# Shaping a nanobody against a HAD hydrolase

A phenylalanine sits on a helix of this HAD hydrolase, offering a binder an aromatic ring to lean against. Around it lie small nonpolar side chains, and farther along the helix the surface turns polar and charged.

Target sequence: MSEDSSDWVGVDFDSTLAYLDEWQGKFHLGKPIPAMVAFVRSLLEQGKEVRVMTARVCPDPDYTEEELEEIHRLIEDWTEEHIGTRLSATCMKDRYMIALFDDKAFHVTPNTGIVHIPEDE

Starting nanobody (VHH) sequence: EVQLLESGGGEVQPGGSLRLSCAASGSSISNSVLSWYRQAPGKQREWVSTITSSGEKVYAESVKGRFTISRDNAKNTLYLQMSSLRAEDTAVYYCARFDIGTGSRYPFGLYWGQGTLVTVKP

Modelled complex:
């Protein structure tokens, strides 16, 4: 049960967990998308570790260390408020990420080269 | 093999009620996240409601107070009770099942039904 305690599920922020119509700055976070919030709660209830996988926390030459720390805090506070659990944010995929939910991703069937593109896009 | 089959659609007067069902086969829905979506002609598919495995219910603002999602794990069935129906509720309604699996190959599964038509007529 706990032998894979390092495993985590990544969930994108903008347009996945939170609405994004237009960019309003790095410190502005959109309103929660109810279906995705409920989905993340279900992952947590079933014992999955969830992290917010977002470019918002990626190092940038124009950002100070303090600004990056504030962006991390804003996302963590947002998740505590709207999901009920404070979730860590990352911009890095590591070997322990077992799944990713992202509005800009397409599924590839492993080892086949078959790409699944949604018909209604 | 998991399959979902919607039923209960039809024609109804404004203000009327319908109950949609989605019968699952192939495996139990006990750990599934279940949702209803709808698609009106010429429009993108839109989310209607979700019920989690623990029974938490969430609704789109456009249907809140008029629609009730429920599940019966013993019958392996998802429901949508629709009341106070309006012309804008006319759409093909789809059930969606998301399995949070423990399987080694594909730890998550997403399944869709074929849809059932709801028509609200004046």
């Amino acid at each position: 049960m706990s032998e894979d305690s390092s495993d985590w599920v990544g969930v994108d922020f903008d347009s996945t967990l939170a609405y994004l119509d237009e960019w309003q700055g790095k410190f502005h976070l959109g309103k929660p998308i109810p279906a995705m919030v409920a989905f993340v709660r279900s992952l947590l209830e079933q014992g999955k570790e969830v992290r917010v996988m977002t470019a918002r926390v990626c190092p940038d030459p124009d950002y100070t260390e303090e600004e990056l720390e504030e962006i991390h805090r804003l996302i963590e506070d947002w998740t505590e408020e709207h999901i009920g659990t404070r979730l860590s944010a990352t911009c890095m995929k590591d070997r322990y990420m077992i799944a990713l939910f992202d509005d800009k991703a397409f599924h590839v069937t492993p080892n086949t080269g078959i790409v699944h593109i949604p018909e209604d896009e | 093999e998991v399959q979902l089959l919607e039923s209960g659609g039809g024609e109804v007067q404004p203000g009327g009620s319908l109950r949609l069902s989605c019968a699952a086969s192939g495996s139990s829905i006990s750990n599934s996240v279940l949702s209803w979506y709808r698609q009106a002609p010429g429009k993108q598919r839109e989310w209607v409601s979700t019920i989690t495995s623990s029974g938490e219910k969430v609704y789109a603002e456009s249907v809140k107070g008029r629609f009730t999602i429920s599940r019966d794990n013993a019958k392996n069935t998802l429901y949508l009770q629709m009341s106070s129906l309006r012309a804008e509720d006319t759409a093909v309604y789809y059930c969606a099942r998301f399995d949070i699996g423990t399987g080694s190959r594909y730890p998550f599964g997403l399944y869709w039904g074929q849809g059932t038509l709801v028509t609200v007529k004046p």

Residues are numbered sequentially along each chain, without an antibody numbering scheme, which makes that phenylalanine Phe39. In the starting nanobody, the CDR3 loop places Phe98 against target Phe39 and Phe101, with Ile100 and Phe108 covering neighboring surface. CDR2 faces target Ala38, Arg41 and Glu45, while framework Trp47 rests on target Pro34 and Ala35.

All structures and outcomes here are computed predictions, and binding has not been measured. Each design is made from, and compared with, the best one so far, called the incumbent.

## Lys57Leu/Ser104Pro

The paired substitutions Lys57Leu/Ser104Pro leave the predicted stability of the complex about the same. Neither binder position, 57 in CDR2 or 104 in CDR3, keeps a steady contact with the target before or after. Removing a charge and restricting the backbone apparently matter little here, and the starting nanobody remains the incumbent.

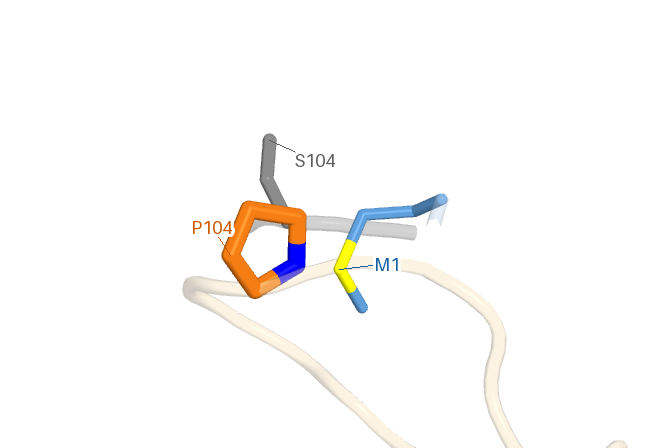
Ser104Pro is shown with target Met1, the old side chain in gray, the new one in orange and the target residue in blue. Dashes in these pictures mark polar contacts in a single prediction; only those that persist from model to model count as bonds in the text.

## Ser54Asn/Gly101Tyr

Ser54Asn/Gly101Tyr is predicted to make no appreciable difference. Binder Asn54 preserves serine's hydrogen bond to target Glu45 and also lies against that residue. At binder position 101, glycine's glancing contact with target Lys48 becomes a backbone hydrogen bond. Added contacts need not mean a better design, and neither substitution is kept.

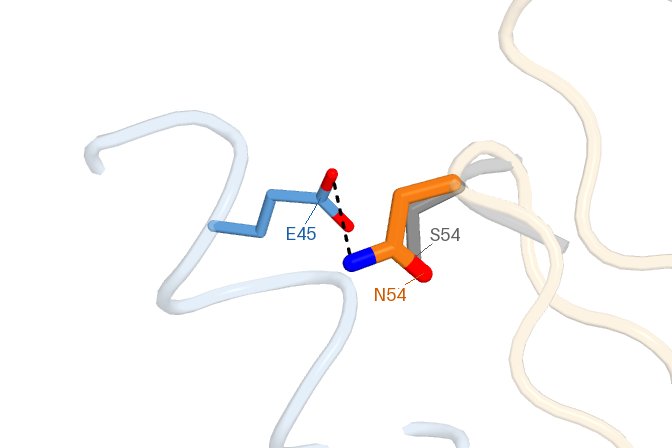
Ser54Asn is shown with target Glu45.

## Thr102Ser

With Thr102Ser, the complex is predicted to be about as stable as before. The substitution removes a methyl group from CDR3 while keeping the hydroxyl. Neither residue engages the target consistently, so there seems little to gain or lose, and the incumbent stands.

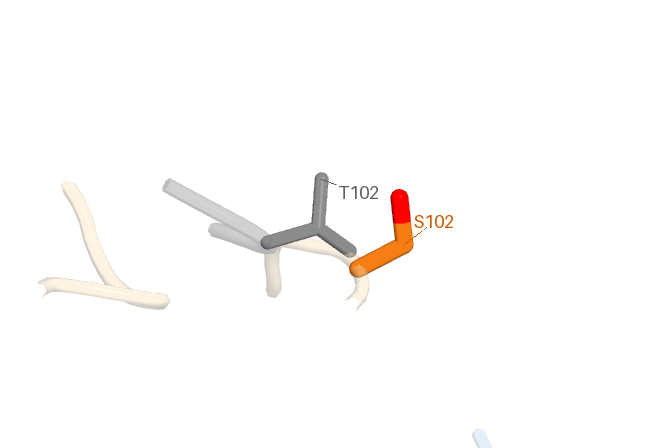
Thr102Ser is shown with no target residue near enough to draw.

## Val33Ile

Val33Ile is predicted to be essentially neutral. Valine at this CDR1 position only grazes target Phe39 and Ser42, whereas the longer isoleucine settles against both. Extra nonpolar contact alone appears insufficient to improve the design, so valine stays.

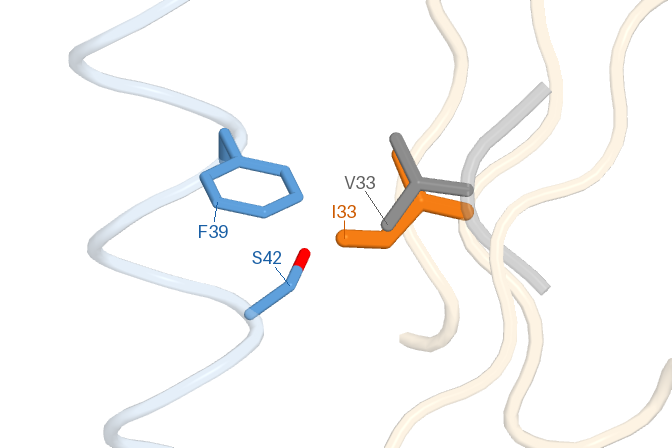
Val33Ile is shown with target Phe39 and Ser42.

## Ser53Tyr

Ser53Tyr is predicted to destabilize the complex. The small CDR2 serine sits just within reach of target Glu45 and Gln46. With tyrosine, the nanobody cannot be placed confidently, so its new contacts are unknown. A bulky ring may be hard to accommodate so near the helix, and the substitution is dropped.

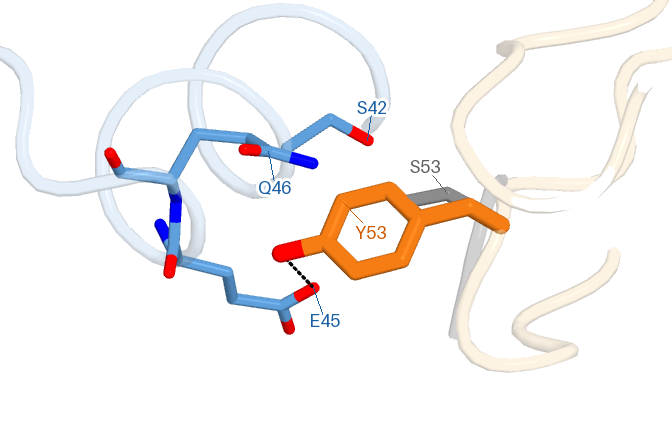
Ser53Tyr is shown with target Ser42, Glu45 and Gln46.

## Glu56Asp

The prediction for Glu56Asp is a less stable complex. Binder Glu56, in CDR2, lies along target Arg41 and forms a salt bridge with it, despite the nearby negative charge of target Glu45. The aspartate design has no reliable bound arrangement. Aspartate keeps the charge but is one carbon shorter, which may make the arginine harder to reach. Glu56 is retained.

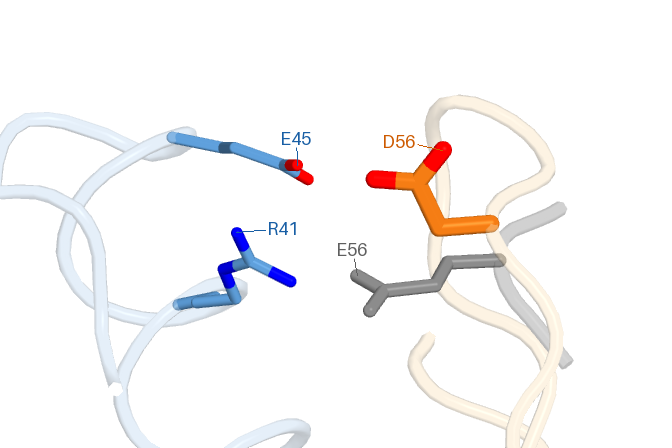
Glu56Asp is shown with target Arg41 and Glu45.

## Tyr106Val

Tyr106Val is predicted to stabilize the complex, and this design becomes the incumbent. The CDR3 tyrosine leans on target Pro110, while valine has no lasting contact with the target. The contacts therefore do not explain the gain. A smaller, branched side chain might let the loop sit more comfortably, but that is conjecture.

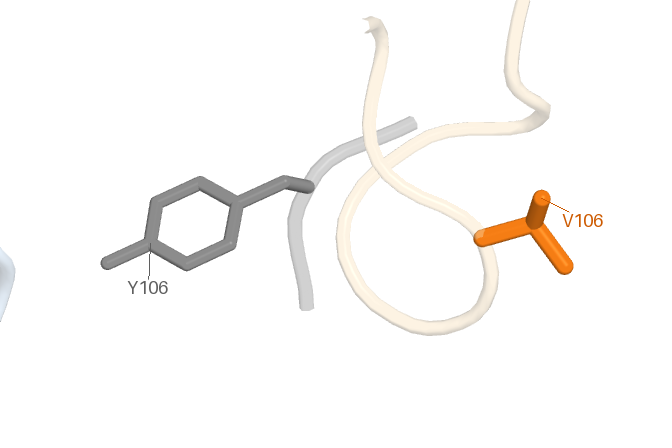
Tyr106Val is shown with the old binder laid onto the new pose and no target residue near enough to draw.

## Thr102Phe/Phe108Glu

Together, Thr102Phe/Phe108Glu are predicted to destabilize the complex severely. In the incumbent, binder Thr102 brushes target Lys48 and Ile98, and binder Phe108 covers the strand residues Ala99 and Phe101. The new design yields no trustworthy pose.

Burying glutamate on a nonpolar patch would strip water from its charge without supplying a partner, a plausible cause of the loss. The new ring at 102 could also contribute, since neither substitution is tested alone. Both are discarded.

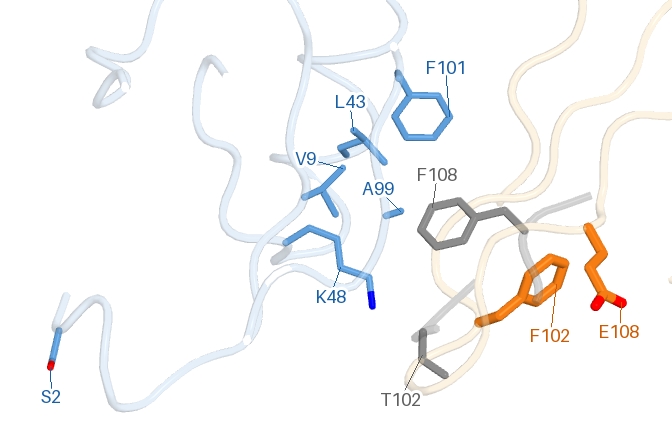
Thr102Phe/Phe108Glu is shown with target residues including Leu43, Lys48, Ala99 and Phe101.

## Thr102Gln

Predicted stability holds roughly steady with Thr102Gln. Threonine's faint contacts with target Lys48 and Ile98 give way to a hydrogen bond from glutamine to target Gln46, and binder Phe108 picks up target Leu43. The new bond may merely replace bonds to water. The incumbent keeps its threonine.

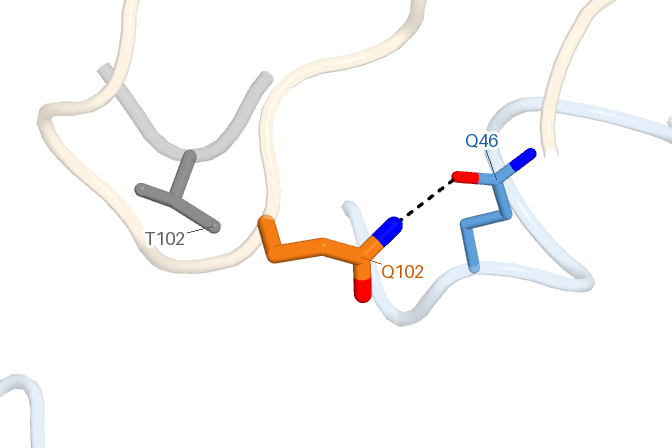
Thr102Gln is shown with target Gln46, the old binder superimposed on the new pose.

## Phe98Met/Ile100Tyr

A large destabilization is predicted for Phe98Met/Ile100Tyr. Beforehand, binder Phe98 meets target Phe39 and Phe101, and binder Ile100 nestles among target Ser42, Leu43, Gln46 and Lys48. Afterward, the nanobody's placement is too uncertain to interpret. Tyrosine may be too large for isoleucine's niche, or flexible methionine may fit poorly beside the target's rings. Their effects cannot be separated, and neither is carried forward.

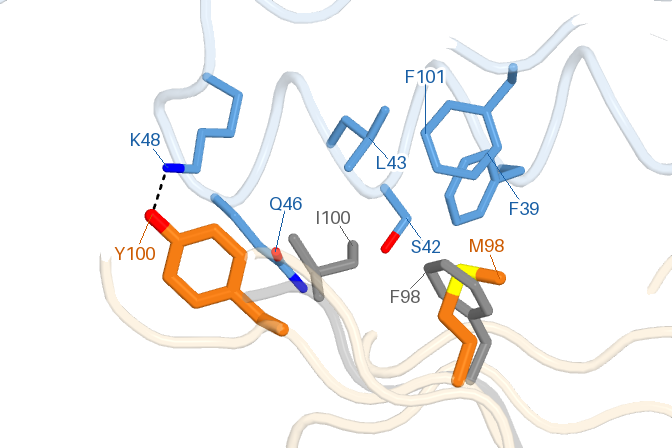
Phe98Met/Ile100Tyr is shown with target Phe39, Ser42, Leu43, Gln46, Lys48 and Phe101.

## Ser54Val

Ser54Val is predicted to destabilize the complex. Valine still touches target Glu45, but its side chain cannot supply serine's hydrogen bond. Asparagine kept that bond and was tolerated alongside Gly101Tyr, which suggests that this CDR2 position needs a donor facing the carboxylate. Serine remains.

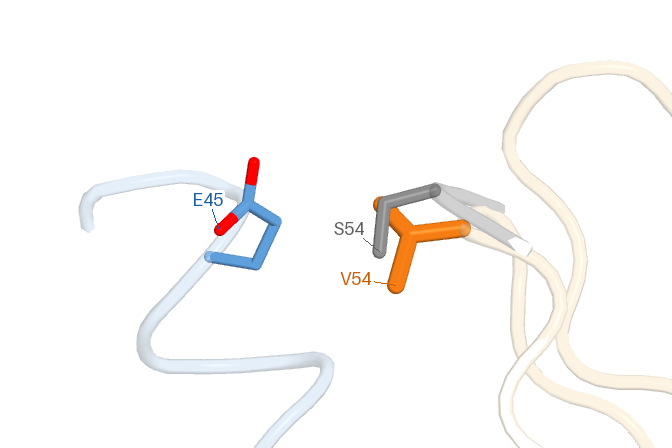
Ser54Val is shown with target Glu45.

## Val33His

Val33His gives a complex predicted to be more stable, and it joins Val106 in the incumbent. Where valine only skims target Ser42, histidine fits against Ala38, Phe39 and Ser42 and hydrogen-bonds to that serine. Since isoleucine added contact here without benefit, the advantage probably lies in combining a flat ring with a polar nitrogen.

The surrounding interface also adjusts. Binder Ser53 gains a hydrogen bond to target Glu45, binder Gly103 gains a backbone bond to Lys48, and binder Phe108 reaches Leu43. The backbone bond between binder Asn31 and target Gln46 is lost.

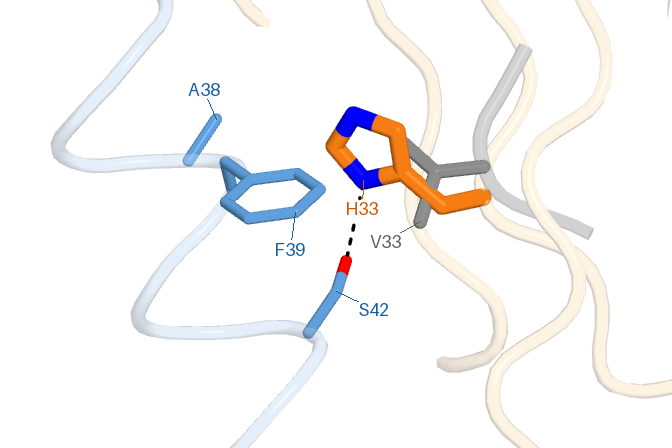
Val33His is shown with target Ala38, Phe39 and Ser42.

## Ser53Tyr/Ile100Val

The combination Ser53Tyr/Ile100Val is predicted to destabilize the complex greatly. Binder Ser53 hydrogen-bonds to target Glu45 and Gln46; tyrosine presses against both but bonds only to the Glu45 backbone. Shortening binder Ile100 to valine preserves contact with target Gln46 and Lys48 while giving up Ser42 and Leu43. Binder Gly103 also loses its backbone bond to Lys48.

Ser53Tyr was unfavorable alone in the starting nanobody, so valine cannot take all the blame, although its reduced reach may add to the loss. The incumbent is unchanged.

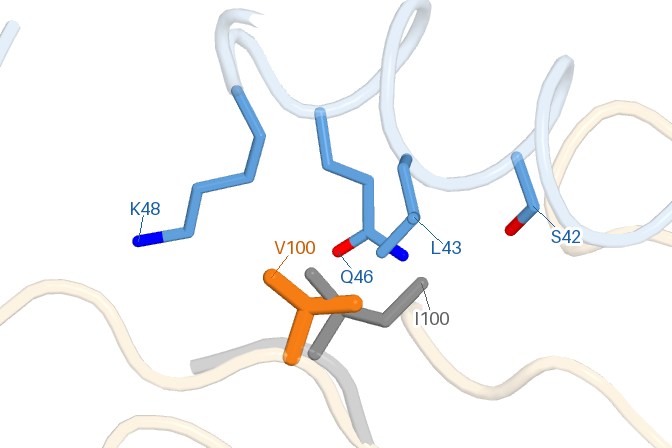
Ile100Val is shown with target Ser42, Leu43, Gln46 and Lys48.

## Phe98Val/Thr102Ser

Phe98Val/Thr102Ser is predicted to stabilize the complex, and both substitutions enter the incumbent. Binder Val98 stays against target Phe39 but no longer reaches Phe101. Binder Ser102 lightly touches target Lys48 and Ile98, where threonine had no steady contact in the preceding incumbent. Elsewhere, binder Asn31 recovers its backbone bond to target Gln46, while the bonds from binder Ser53 to Gln46 and binder Gly103 to Lys48 disappear.

Thr102Ser alone was neutral in an earlier background, which points tentatively to position 98. The contacts offer no clear explanation, though a smaller residue might share Phe39 more easily with binder His33.

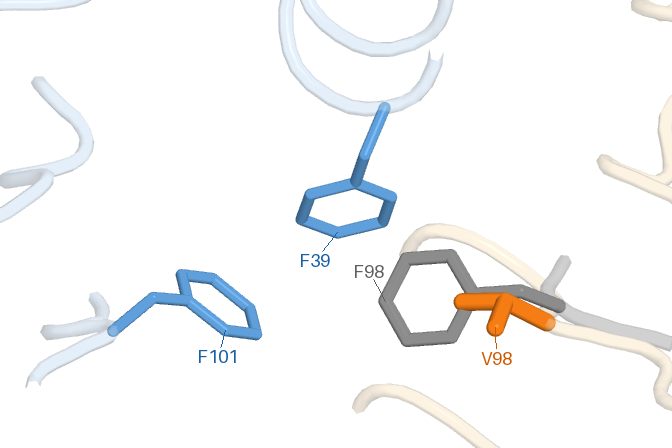
Phe98Val is shown with target Phe39 and Phe101.

## His33Val

The reversion His33Val is predicted to destabilize the complex. Histidine's close fit to target Ala38, Phe39 and Ser42, including its hydrogen bond, dwindles to marginal contact with Phe39 and Ser42. In CDR2, Thr50 loses contact with target Ala38, Thr52 loses its hydrogen bond to target Glu45, and Ser54 loses its backbone bond to the same glutamate. This single substitution supports histidine's value in a second background and suggests that it helps seat CDR2. His33 stays.

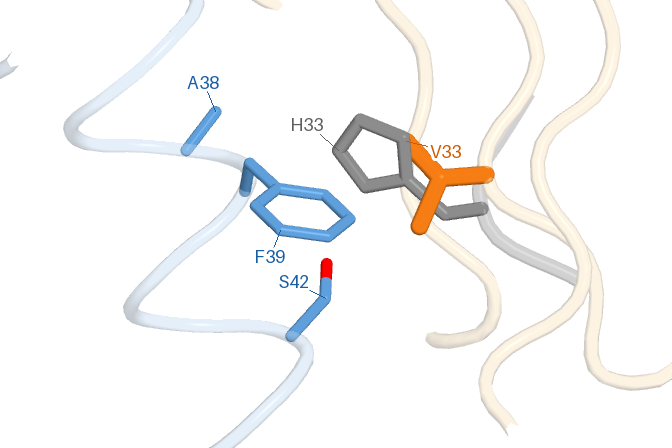
His33Val is shown with target Ala38, Phe39 and Ser42.

## Val98Ile/Leu110Gln

With Val98Ile/Leu110Gln, the complex is predicted to gain stability, making this design the incumbent. Isoleucine, like valine, rests on target Phe39, and binder position 110 makes no steady target contact as either residue. Binder Thr52 gains contact with target Ala38, and binder Ser53 forms backbone hydrogen bonds to Ser42 and Glu45. Meanwhile, binder Asn31 loses its backbone bond to Gln46 and binder Val58 leaves Ala38.

Isoleucine may fill the space by Phe39 better, or glutamine may better suit a position away from the interface. Neither can be credited alone.

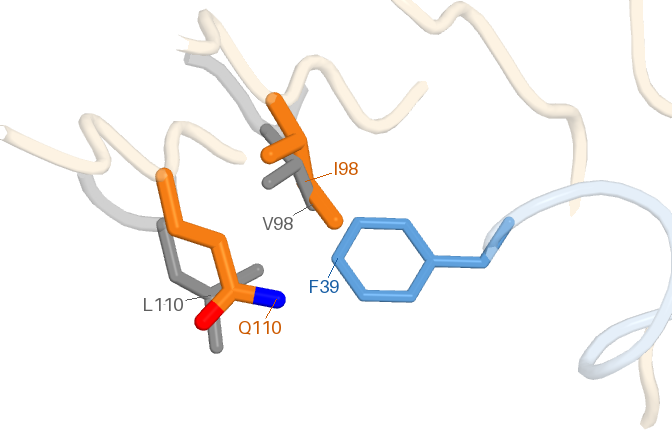
Val98Ile/Leu110Gln is shown with target Phe39.

## Val33His/Phe98Ile/Thr102Ser/Tyr106Val/Leu110Gln

The best design overall carries Val33His/Phe98Ile/Thr102Ser/Tyr106Val/Leu110Gln. Its complex is predicted to be far more stable than the starting one, and its interface is modelled with confidence.

Final nanobody sequence: EVQLLESGGGEVQPGGSLRLSCAASGSSISNSHLSWYRQAPGKQREWVSTITSSGEKVYAESVKGRFTISRDNAKNTLYLQMSSLRAEDTAVYYCARIDIGSGSRVPFGQYWGQGTLVTVKP

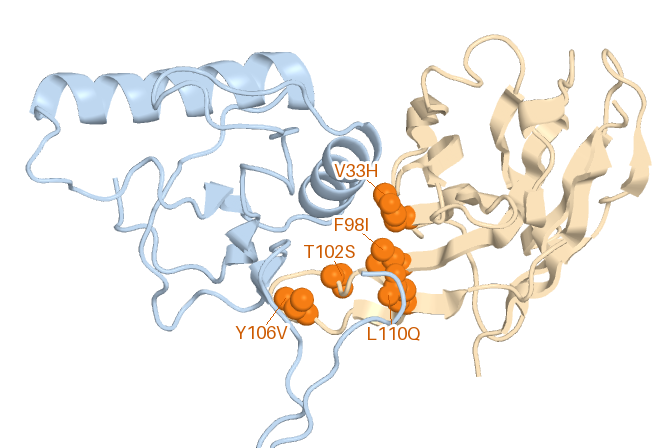
The whole final complex is shown with the target in pale blue, the binder in pale orange and the side chains that differ from the start as orange spheres.

## What this target wants from a binder

The predictions favor closely fitted cover over the helix bearing target Phe39. At binder position 33 they prefer histidine, which both meets that ring and hydrogen-bonds to target Ser42. At position 98, the best designs have a branched aliphatic residue, although it always arrived with another substitution. Binder Ile100 fills the niche by target Leu43 and Gln46, binder Phe108 covers Leu43, Ala99 and Phe101, and the untested framework Trp47 lies over Pro34 and Ala35.

Along the polar edge, the predictions favor small hydrogen-bonding residues, with binder Thr52, Ser53 and Ser54 gathered around target Glu45. They also prefer valine to tyrosine at binder position 106 and, in the starting background, glutamate to aspartate at 56, although neither position is part of the final interface. Position 102 tolerates threonine, serine or glutamine.

The modelled outcomes argue against a bulky ring at binder position 53 and against removing the hydrogen-bond donor at 54. Less directly, because the evidence comes from paired substitutions, they also discourage resizing Ile100 or replacing Phe108 with a charged side chain.